The starting design was an antibody Fv, with a heavy chain (HC) and a light chain (LC), set against a GntR family transcriptional regulator from Actinomycetes.

Target: MIDYRIDRGSGVPAYVQIIEQTERALRMGTLRVGDKLPTAREVVAATAINPNTVLRAYRDLEQAGLVELRRGLGTFVTRSLARPGSEDDSPLRQEVTGWVARARTAGLERADVLALVTAVLDAHDNEQDSGIPGDRDRKKEEDA

Starting design: VH: EVQLVESGGGLVQPGGSLRLSCAASGFTLSNYQIHWVRQAPGKGLEWVGLIIPRDGDTIYDPKFQDRATISADNSKNTAYLQMNSLRAEDTAVYYCARERSQRFDYWGQGTLVTVSS VL: DIQMTQSPSSLSASVGDRVTITCRASRDIYDELNWYQQKPGKAPKVLIYYADKLEEGVPSRFSGSGSGTDYTLTISSLQPEDFATYYCLQTLDVPLTFGQGTKVEIK

The two are predicted to dock like this:
Amino acid sequence: MIDYRIDRGSGVPAYVQIIEQTERALRMGTLRVGDKLPTAREVVAATAINPNTVLRAYRDLEQAGLVELRRGLGTFVTRSLARPGSEDDSPLRQEVTGWVARARTAGLERADVLALVTAVLDAHDNEQDSGIPGDRDRKKEEDA
Amino acid sequence: EVQLVESGGGLVQPGGSLRLSCAASGFTLSNYQIHWVRQAPGKGLEWVGLIIPRDGDTIYDPKFQDRATISADNSKNTAYLQMNSLRAEDTAVYYCARERSQRFDYWGQGTLVTVSS
Amino acid sequence: DIQMTQSPSSLSASVGDRVTITCRASRDIYDELNWYQQKPGKAPKVLIYYADKLEEGVPSRFSGSGSGTDYTLTISSLQPEDFATYYCLQTLDVPLTFGQGTKVEIK
Repeated sequence: MIDYRIDRGSGVPAYVQIIEQTERALRMGTLRVGDKLPTAREVVAATAINPNTVLRAYRDLEQAGLVELRRGLGTFVTRSLARPGSEDDSPLRQEVTGWVARARTAGLERADVLALVTAVLDAHDNEQDSGIPGDRDRKKEEDA
Repeated sequence: EVQLVESGGGLVQPGGSLRLSCAASGFTLSNYQIHWVRQAPGKGLEWVGLIIPRDGDTIYDPKFQDRATISADNSKNTAYLQMNSLRAEDTAVYYCARERSQRFDYWGQGTLVTVSS
Repeated sequence: DIQMTQSPSSLSASVGDRVTITCRASRDIYDELNWYQQKPGKAPKVLIYYADKLEEGVPSRFSGSGSGTDYTLTISSLQPEDFATYYCLQTLDVPLTFGQGTKVEIK
């Protein structure tokens, strides 16, 4: 059963946080087709958020084709977002685990790690999209 | 013509109990969340709790958790609030309200509960 | 619990006046706020939801604004039928909590 956690200090609306945590679990393979999501009451017991916020998130997930409400039975996962390289026991997961340990030893906090990974992804995406030799100068400008 | 009608209020001694009813018409109760809200004479509004009729789940303000029970009978299209161990500070008009899209779009007229020795 | 503080507690105004009522939450509520009107002896009636969305059938002289912790109900030109008590309600967390109310009286 997925365990939702709401960060009220983040500036992100609670229903968005539920959607994002659900999608992350689907991508990592920890939430699988046929799995049941917690009831609105169970989420409220853990987080104290309005049950309508939970139900809004679940309706948005259903509209996206990721879950399905089965009346009287609950809300169930209908589609996976998992890729072979991103699952819990994958070699890439092991490499990231080791890298995170080294990042912590170097003094990087959660925000630093997320910023670094985002910057590297952005640089990689720009390199792939451009296809133009000599793009290093432009990429250096975008690393800010 | 959506309508909610509360009933079951009256005079009760401290320590007593009451069961309030919220009869719904013009809509199917099980398709909406029903909330209970109260208002002491001359005072503001106070949320008591809700029922999610599809699942039967209930959620309460913690100060009522031990002595309030919200329920619904979908065959009668009616929600209920049972209050036990009543105190003088429970004297209030009790409303039921239908929630639609994070607001209370229809309210009943209210029923008065008076707790007095 | 999220505490809601309304200001002012009461005000006196004349027909045609512009009236503003404020509501402050004890933490960011991400526009999860309603405004209600209540006349004596009657149940409340929703005016505004999601901070700035006008409920169907409510006159356009009512508007809501604000974000974060600070929200405002505005009546652009007060009418005789607008003398009432107004409540805000946060709908982010349970328990749902109302402000203490603002009574709008005829001057």

Numbering runs sequentially along each chain, and residues without an HC or LC label belong to the target. All structures and binding effects here were computed, not measured, and remain predictions however plausible they look.

HC Leu50, Ile52 and Ile59 of CDR-H2 packed against helical Pro51, while HC Gln33 and Glu99 hydrogen-bonded to Asn52. The backbone of CDR-L3 paired with Ala48 and Asn50, and CDR-L1 lay beside the Arg8 loop.

The first mutant combined HC Arg54 to Leu, HC Glu99 to His and LC Leu92 to Asp, and its predicted effect was negative. The original residues had, respectively, packed on Leu69, hydrogen-bonded to Asn52 and paired backbones with Asn50. The mutant could not be placed reliably, so its contacts were unknown and the starting design remained the baseline.

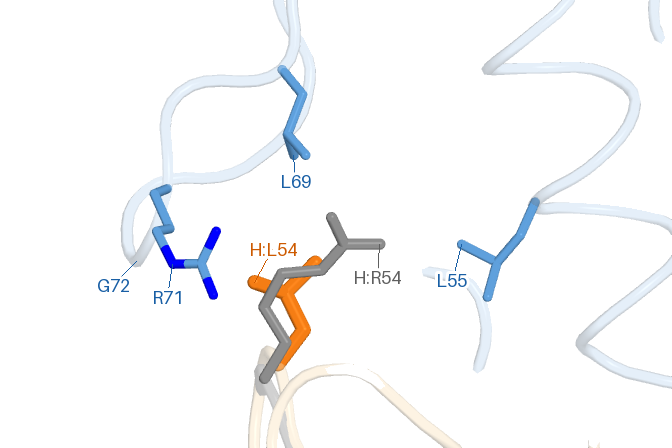
HC Arg54 to Leu, overlaid on the baseline pose near Leu69 and Arg71, with the old side chain gray, the new one orange and target residues blue. The close-ups each come from a single predicted structure, whose polar contacts are dashed; the description keeps to bonds found in a majority of the models.

With HC Asn31 to Asp, HC Asp57 to Glu and LC Val94 to Asp, the modelled interface deteriorated. HC Asn31 had no steady partner, but HC Asp57 had formed a salt bridge with Arg41, and LC Val94 had rested on Ala48. A carboxylate beside that methyl group may have been costly, although no dependable pose emerged to show it.

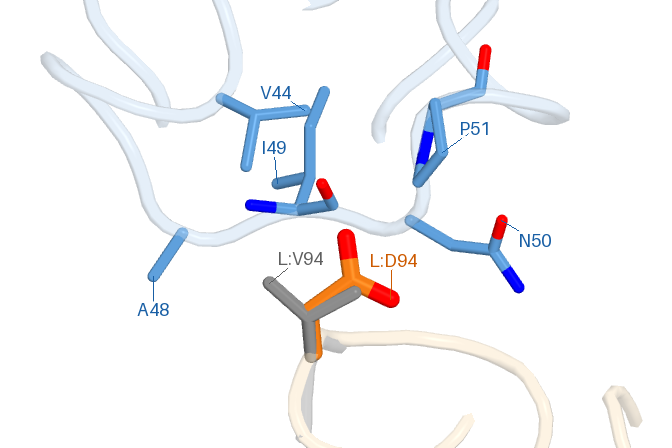
LC Val94 to Asp, overlaid on the baseline pose near Ala48 and Ile49.

HC Ile52 to Gly was expected to reduce affinity. Isoleucine had packed on the Pro51 ring, and the mutant's position was uncertain. Removing the side chain probably left a hollow and loosened CDR-H2.

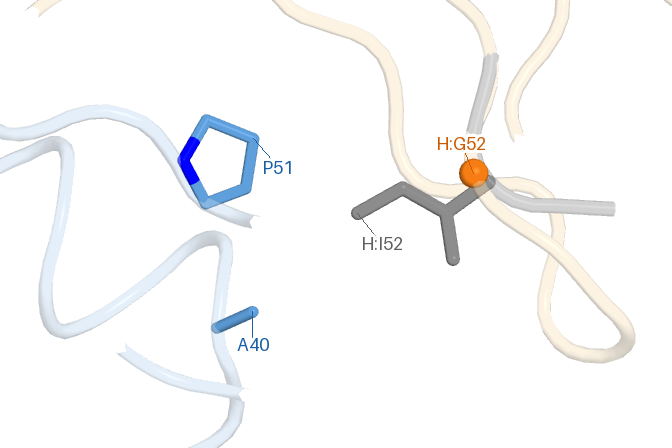
HC Ile52 to Gly, overlaid on the baseline pose near Ala40 and Pro51.

The predicted effect of HC Asp57 to Tyr was negative, with no trustworthy pose. A bulky, neutral ring cannot reproduce aspartate's salt bridge to Arg41, so either charge or size could have been responsible.

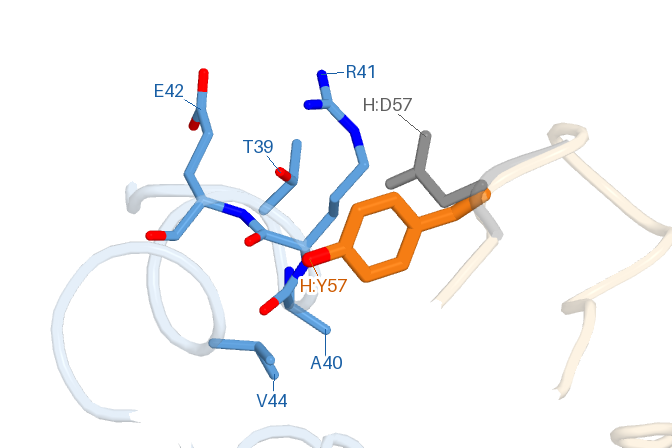
HC Asp57 to Tyr, overlaid on the baseline pose near Arg41 and Val44.

Pairing HC Arg54 to Asn with LC Tyr49 to Lys improved the modelled interface. HC position 54 gave up its packing on Leu69 and only brushed Arg71 and Gly72, while HC Gln102 gained a hydrogen bond to Asn52. Removing a positive charge near Arg71 may have helped. LC position 49, in the framework, made no steady contact in either form, but the two effects were not separated. This mutant became the baseline.

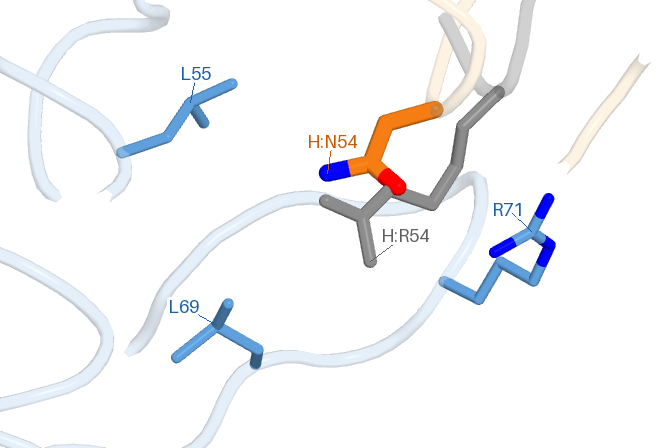
HC Arg54 to Asn, with Leu55, Leu69 and Arg71.

A mutant carrying HC Ile52 to Leu, HC Glu99 to Lys and LC Val94 to Leu was expected to be a much weaker binder. It had no reliable placement. Reversing the charge of HC Glu99, which had bonded to Asn52, was one possible cause; reshaping the nonpolar side chains near Pro51 and Ala48 was another.

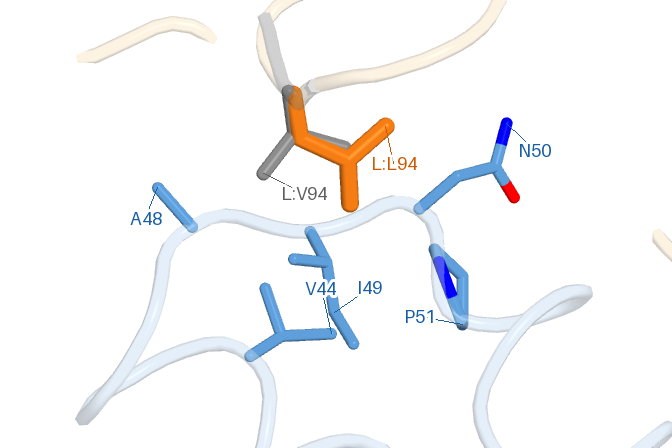
LC Val94 to Leu, overlaid on the baseline pose near Ala48 and Pro51.

HC Asp57 to Thr, LC Lys53 to Asn and LC Val94 to Asp together had a strongly negative predicted effect, leaving the pose unresolved. LC Lys53 had made no steady contact, so suspicion fell on the charge removed beside Arg41 and the charge added beside Ala48.

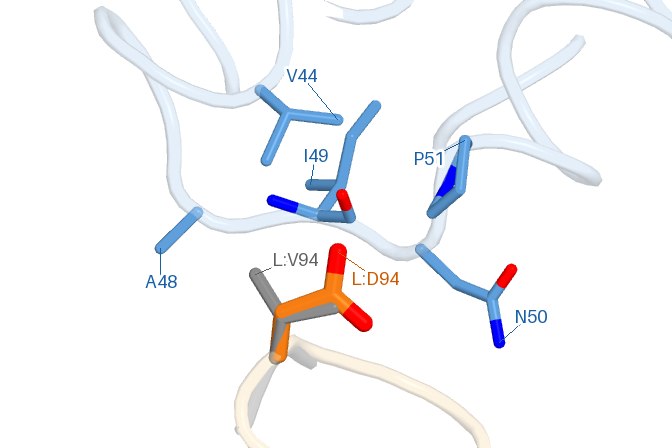
LC Val94 to Asp, overlaid on the baseline pose near Val44 and Ala48.

The combination of HC Ser30 to Trp, LC Arg27 to Gln and LC Asp93 to Phe was expected to enhance affinity. At LC position 27, a like charge beside Arg8 gave way to a hydrogen bond with it. LC Phe93 traded a salt bridge for packing on Arg8 and Ile49, while HC Trp30, like the serine, merely grazed Arg71. HC Gln33 gained contacts along Asn50 to Asn52, as HC Ile59, Glu99 and Gln102 lost contacts there. All three substitutions entered the baseline.

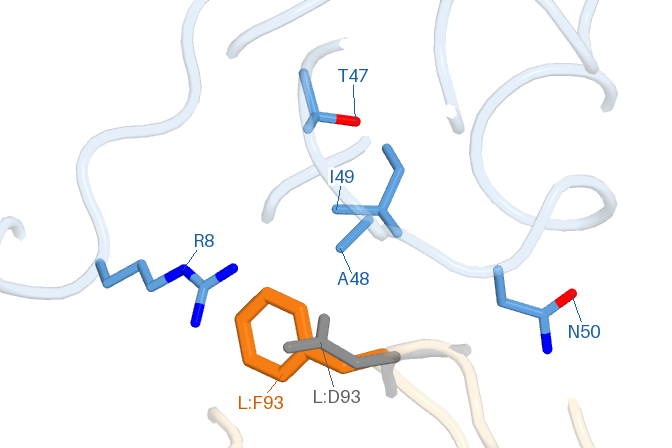
LC Asp93 to Phe, with Arg8, Ala48 and Ile49.

Changing LC Phe93 back to Asp made the modelled interface deteriorate. The salt bridge to Arg8 returned, but packing on Arg8 and Ile49 disappeared, and HC Gln33 lost its recent gains. This isolated a contribution from phenylalanine. Its ring probably gained more by covering these side chains than aspartate did from an ion pair competing with water.

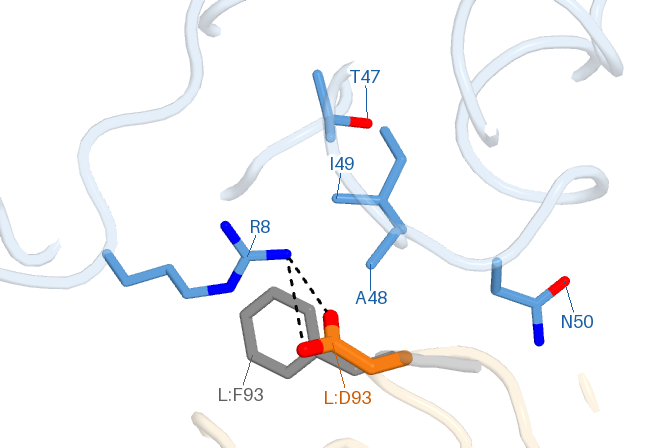
LC Phe93 to Asp, with Arg8, Ala48 and Ile49.

HC Pro53 to Leu with LC Leu92 to Asn was expected to reduce affinity sharply. LC Asn92 kept the backbone bond to Asn50, but HC Leu53 lost proline's packing on Leu55, and HC Gln33 again shed contacts. Proline may also have held CDR-H2 in shape, though neither substitution was tested alone.

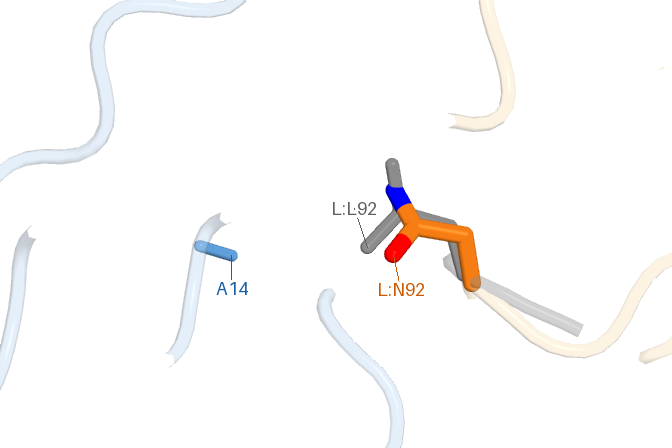
LC Leu92 to Asn, with Ala14.

HC Thr58 to Asn had an essentially neutral predicted effect and was not kept. Threonine had only skimmed Arg41, and asparagine found no steady partner. HC Glu99 regained its bond to Asn52 without evident benefit.

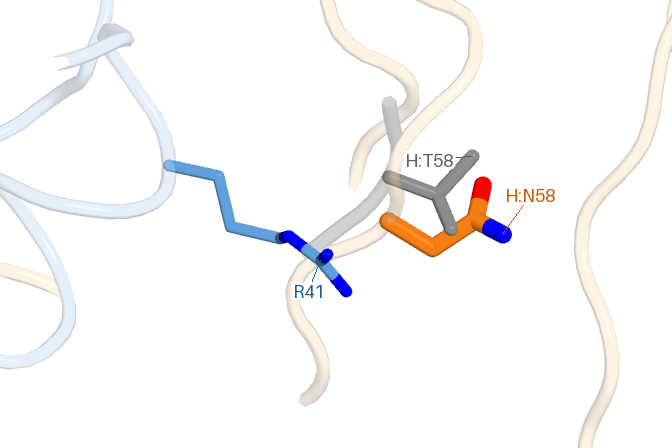
HC Thr58 to Asn, with Arg41.

With HC Asn54 to Arg, LC Gln27 to Arg and LC Glu32 to Leu, the modelled interface deteriorated badly and no credible pose remained. In this baseline the two amides had hydrogen-bonded to Arg71 and Arg8, respectively, whereas LC Glu32 had hardly reached Thr53. Putting arginine opposite arginine at both sites plausibly caused repulsion.

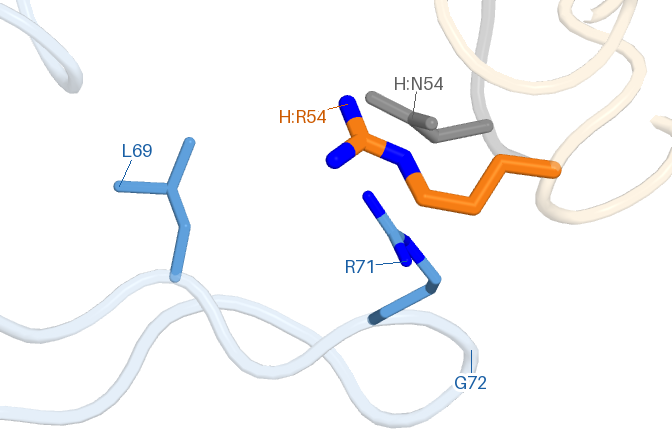
HC Asn54 to Arg, with Leu69, Arg71 and Gly72.

The mutant with HC Leu50 to Ile and HC Ile52 to Val was expected to be a far weaker binder. Both original residues had packed on Pro51, with HC Ile52 also reaching Ala40 and Arg41. The new pose was uncertain, but the result suggested that branching and length mattered as well as hydrophobicity.

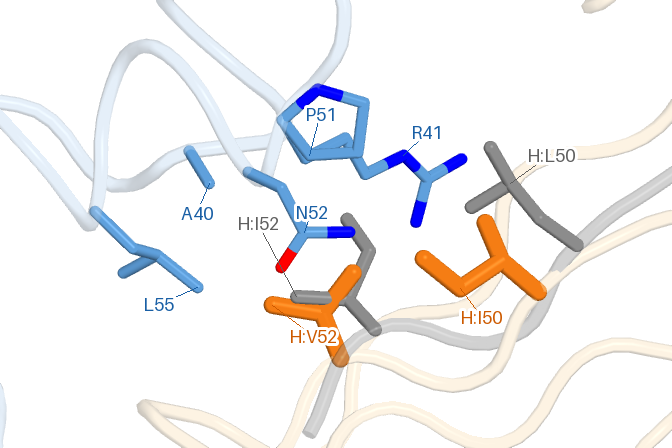
HC Leu50 to Ile and HC Ile52 to Val, with Ala40, Arg41 and Pro51.

For LC Tyr30 to Leu, the predicted effect was positive, and the substitution was kept. Tyrosine had hydrogen-bonded to the backbone from Asp7 to Ser10 and packed on Arg8, Gly11 and Val12. Leucine retained only the packing on Arg8 and Gly11, so local contacts did not explain the gain. The smaller residue may have let the Fv settle differently, since HC Ile59 returned to Pro51 and the HC Gln102 backbone bonded to Asn52.

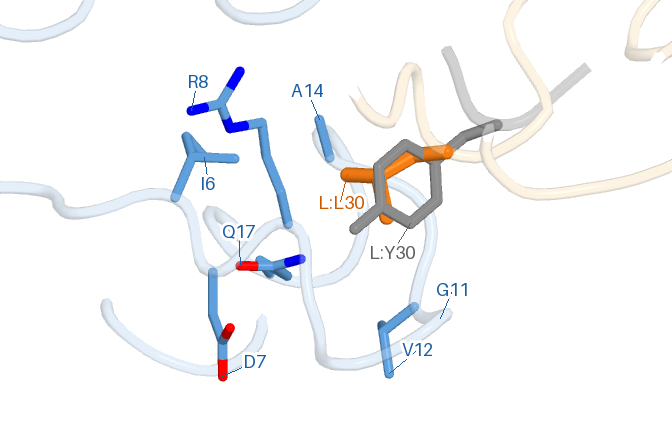
LC Tyr30 to Leu, with Arg8, Gly11 and Val12.

That mutant was the best overall, carrying HC Trp30 and Asn54 with LC Gln27, Leu30, Lys49 and Phe93. It was expected to be a much stronger binder than the starting design, although confidence in its modelled interface was only moderate.

Final design: VH: EVQLVESGGGLVQPGGSLRLSCAASGFTLWNYQIHWVRQAPGKGLEWVGLIIPNDGDTIYDPKFQDRATISADNSKNTAYLQMNSLRAEDTAVYYCARERSQRFDYWGQGTLVTVSS VL: DIQMTQSPSSLSASVGDRVTITCRASQDILDELNWYQQKPGKAPKVLIKYADKLEEGVPSRFSGSGSGTDYTLTISSLQPEDFATYYCLQTLFVPLTFGQGTKVEIK

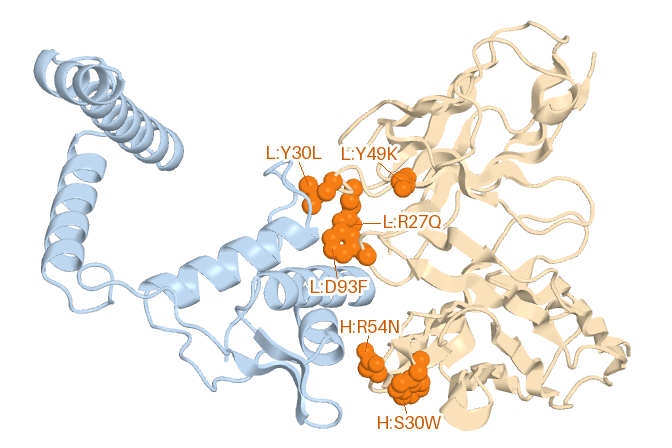
The final complex, with the target pale blue, the binder pale orange and side chains that differ from the start as orange spheres.

Overall, the predictions favored a binder centered on the stretch from Ala48 to Asn52. Closely fitting nonpolar residues, HC Leu50, Ile52 and Ile59, covered Pro51, with HC Pro53 on Leu55 and HC Asp57 beside Arg41. Polar HC Gln33 and Glu99 engaged Asn50 and Asn52, while the backbone of LC Thr91, Leu92 and Val94 held Asn50 and Ala48. Around Arg8, the preferred residues were an aromatic ring at LC position 93, a neutral amide at 27 and leucine at 30; an amide at HC position 54 also suited Arg71.

The predictions argued against trimming HC Ile52, putting a bulky ring at HC position 57 or trading LC Phe93 for a salt bridge. On the less direct evidence of combined substitutions, they also disfavored replacing LC Val94 or HC Pro53, and placing positive charges opposite Arg8 and Arg71.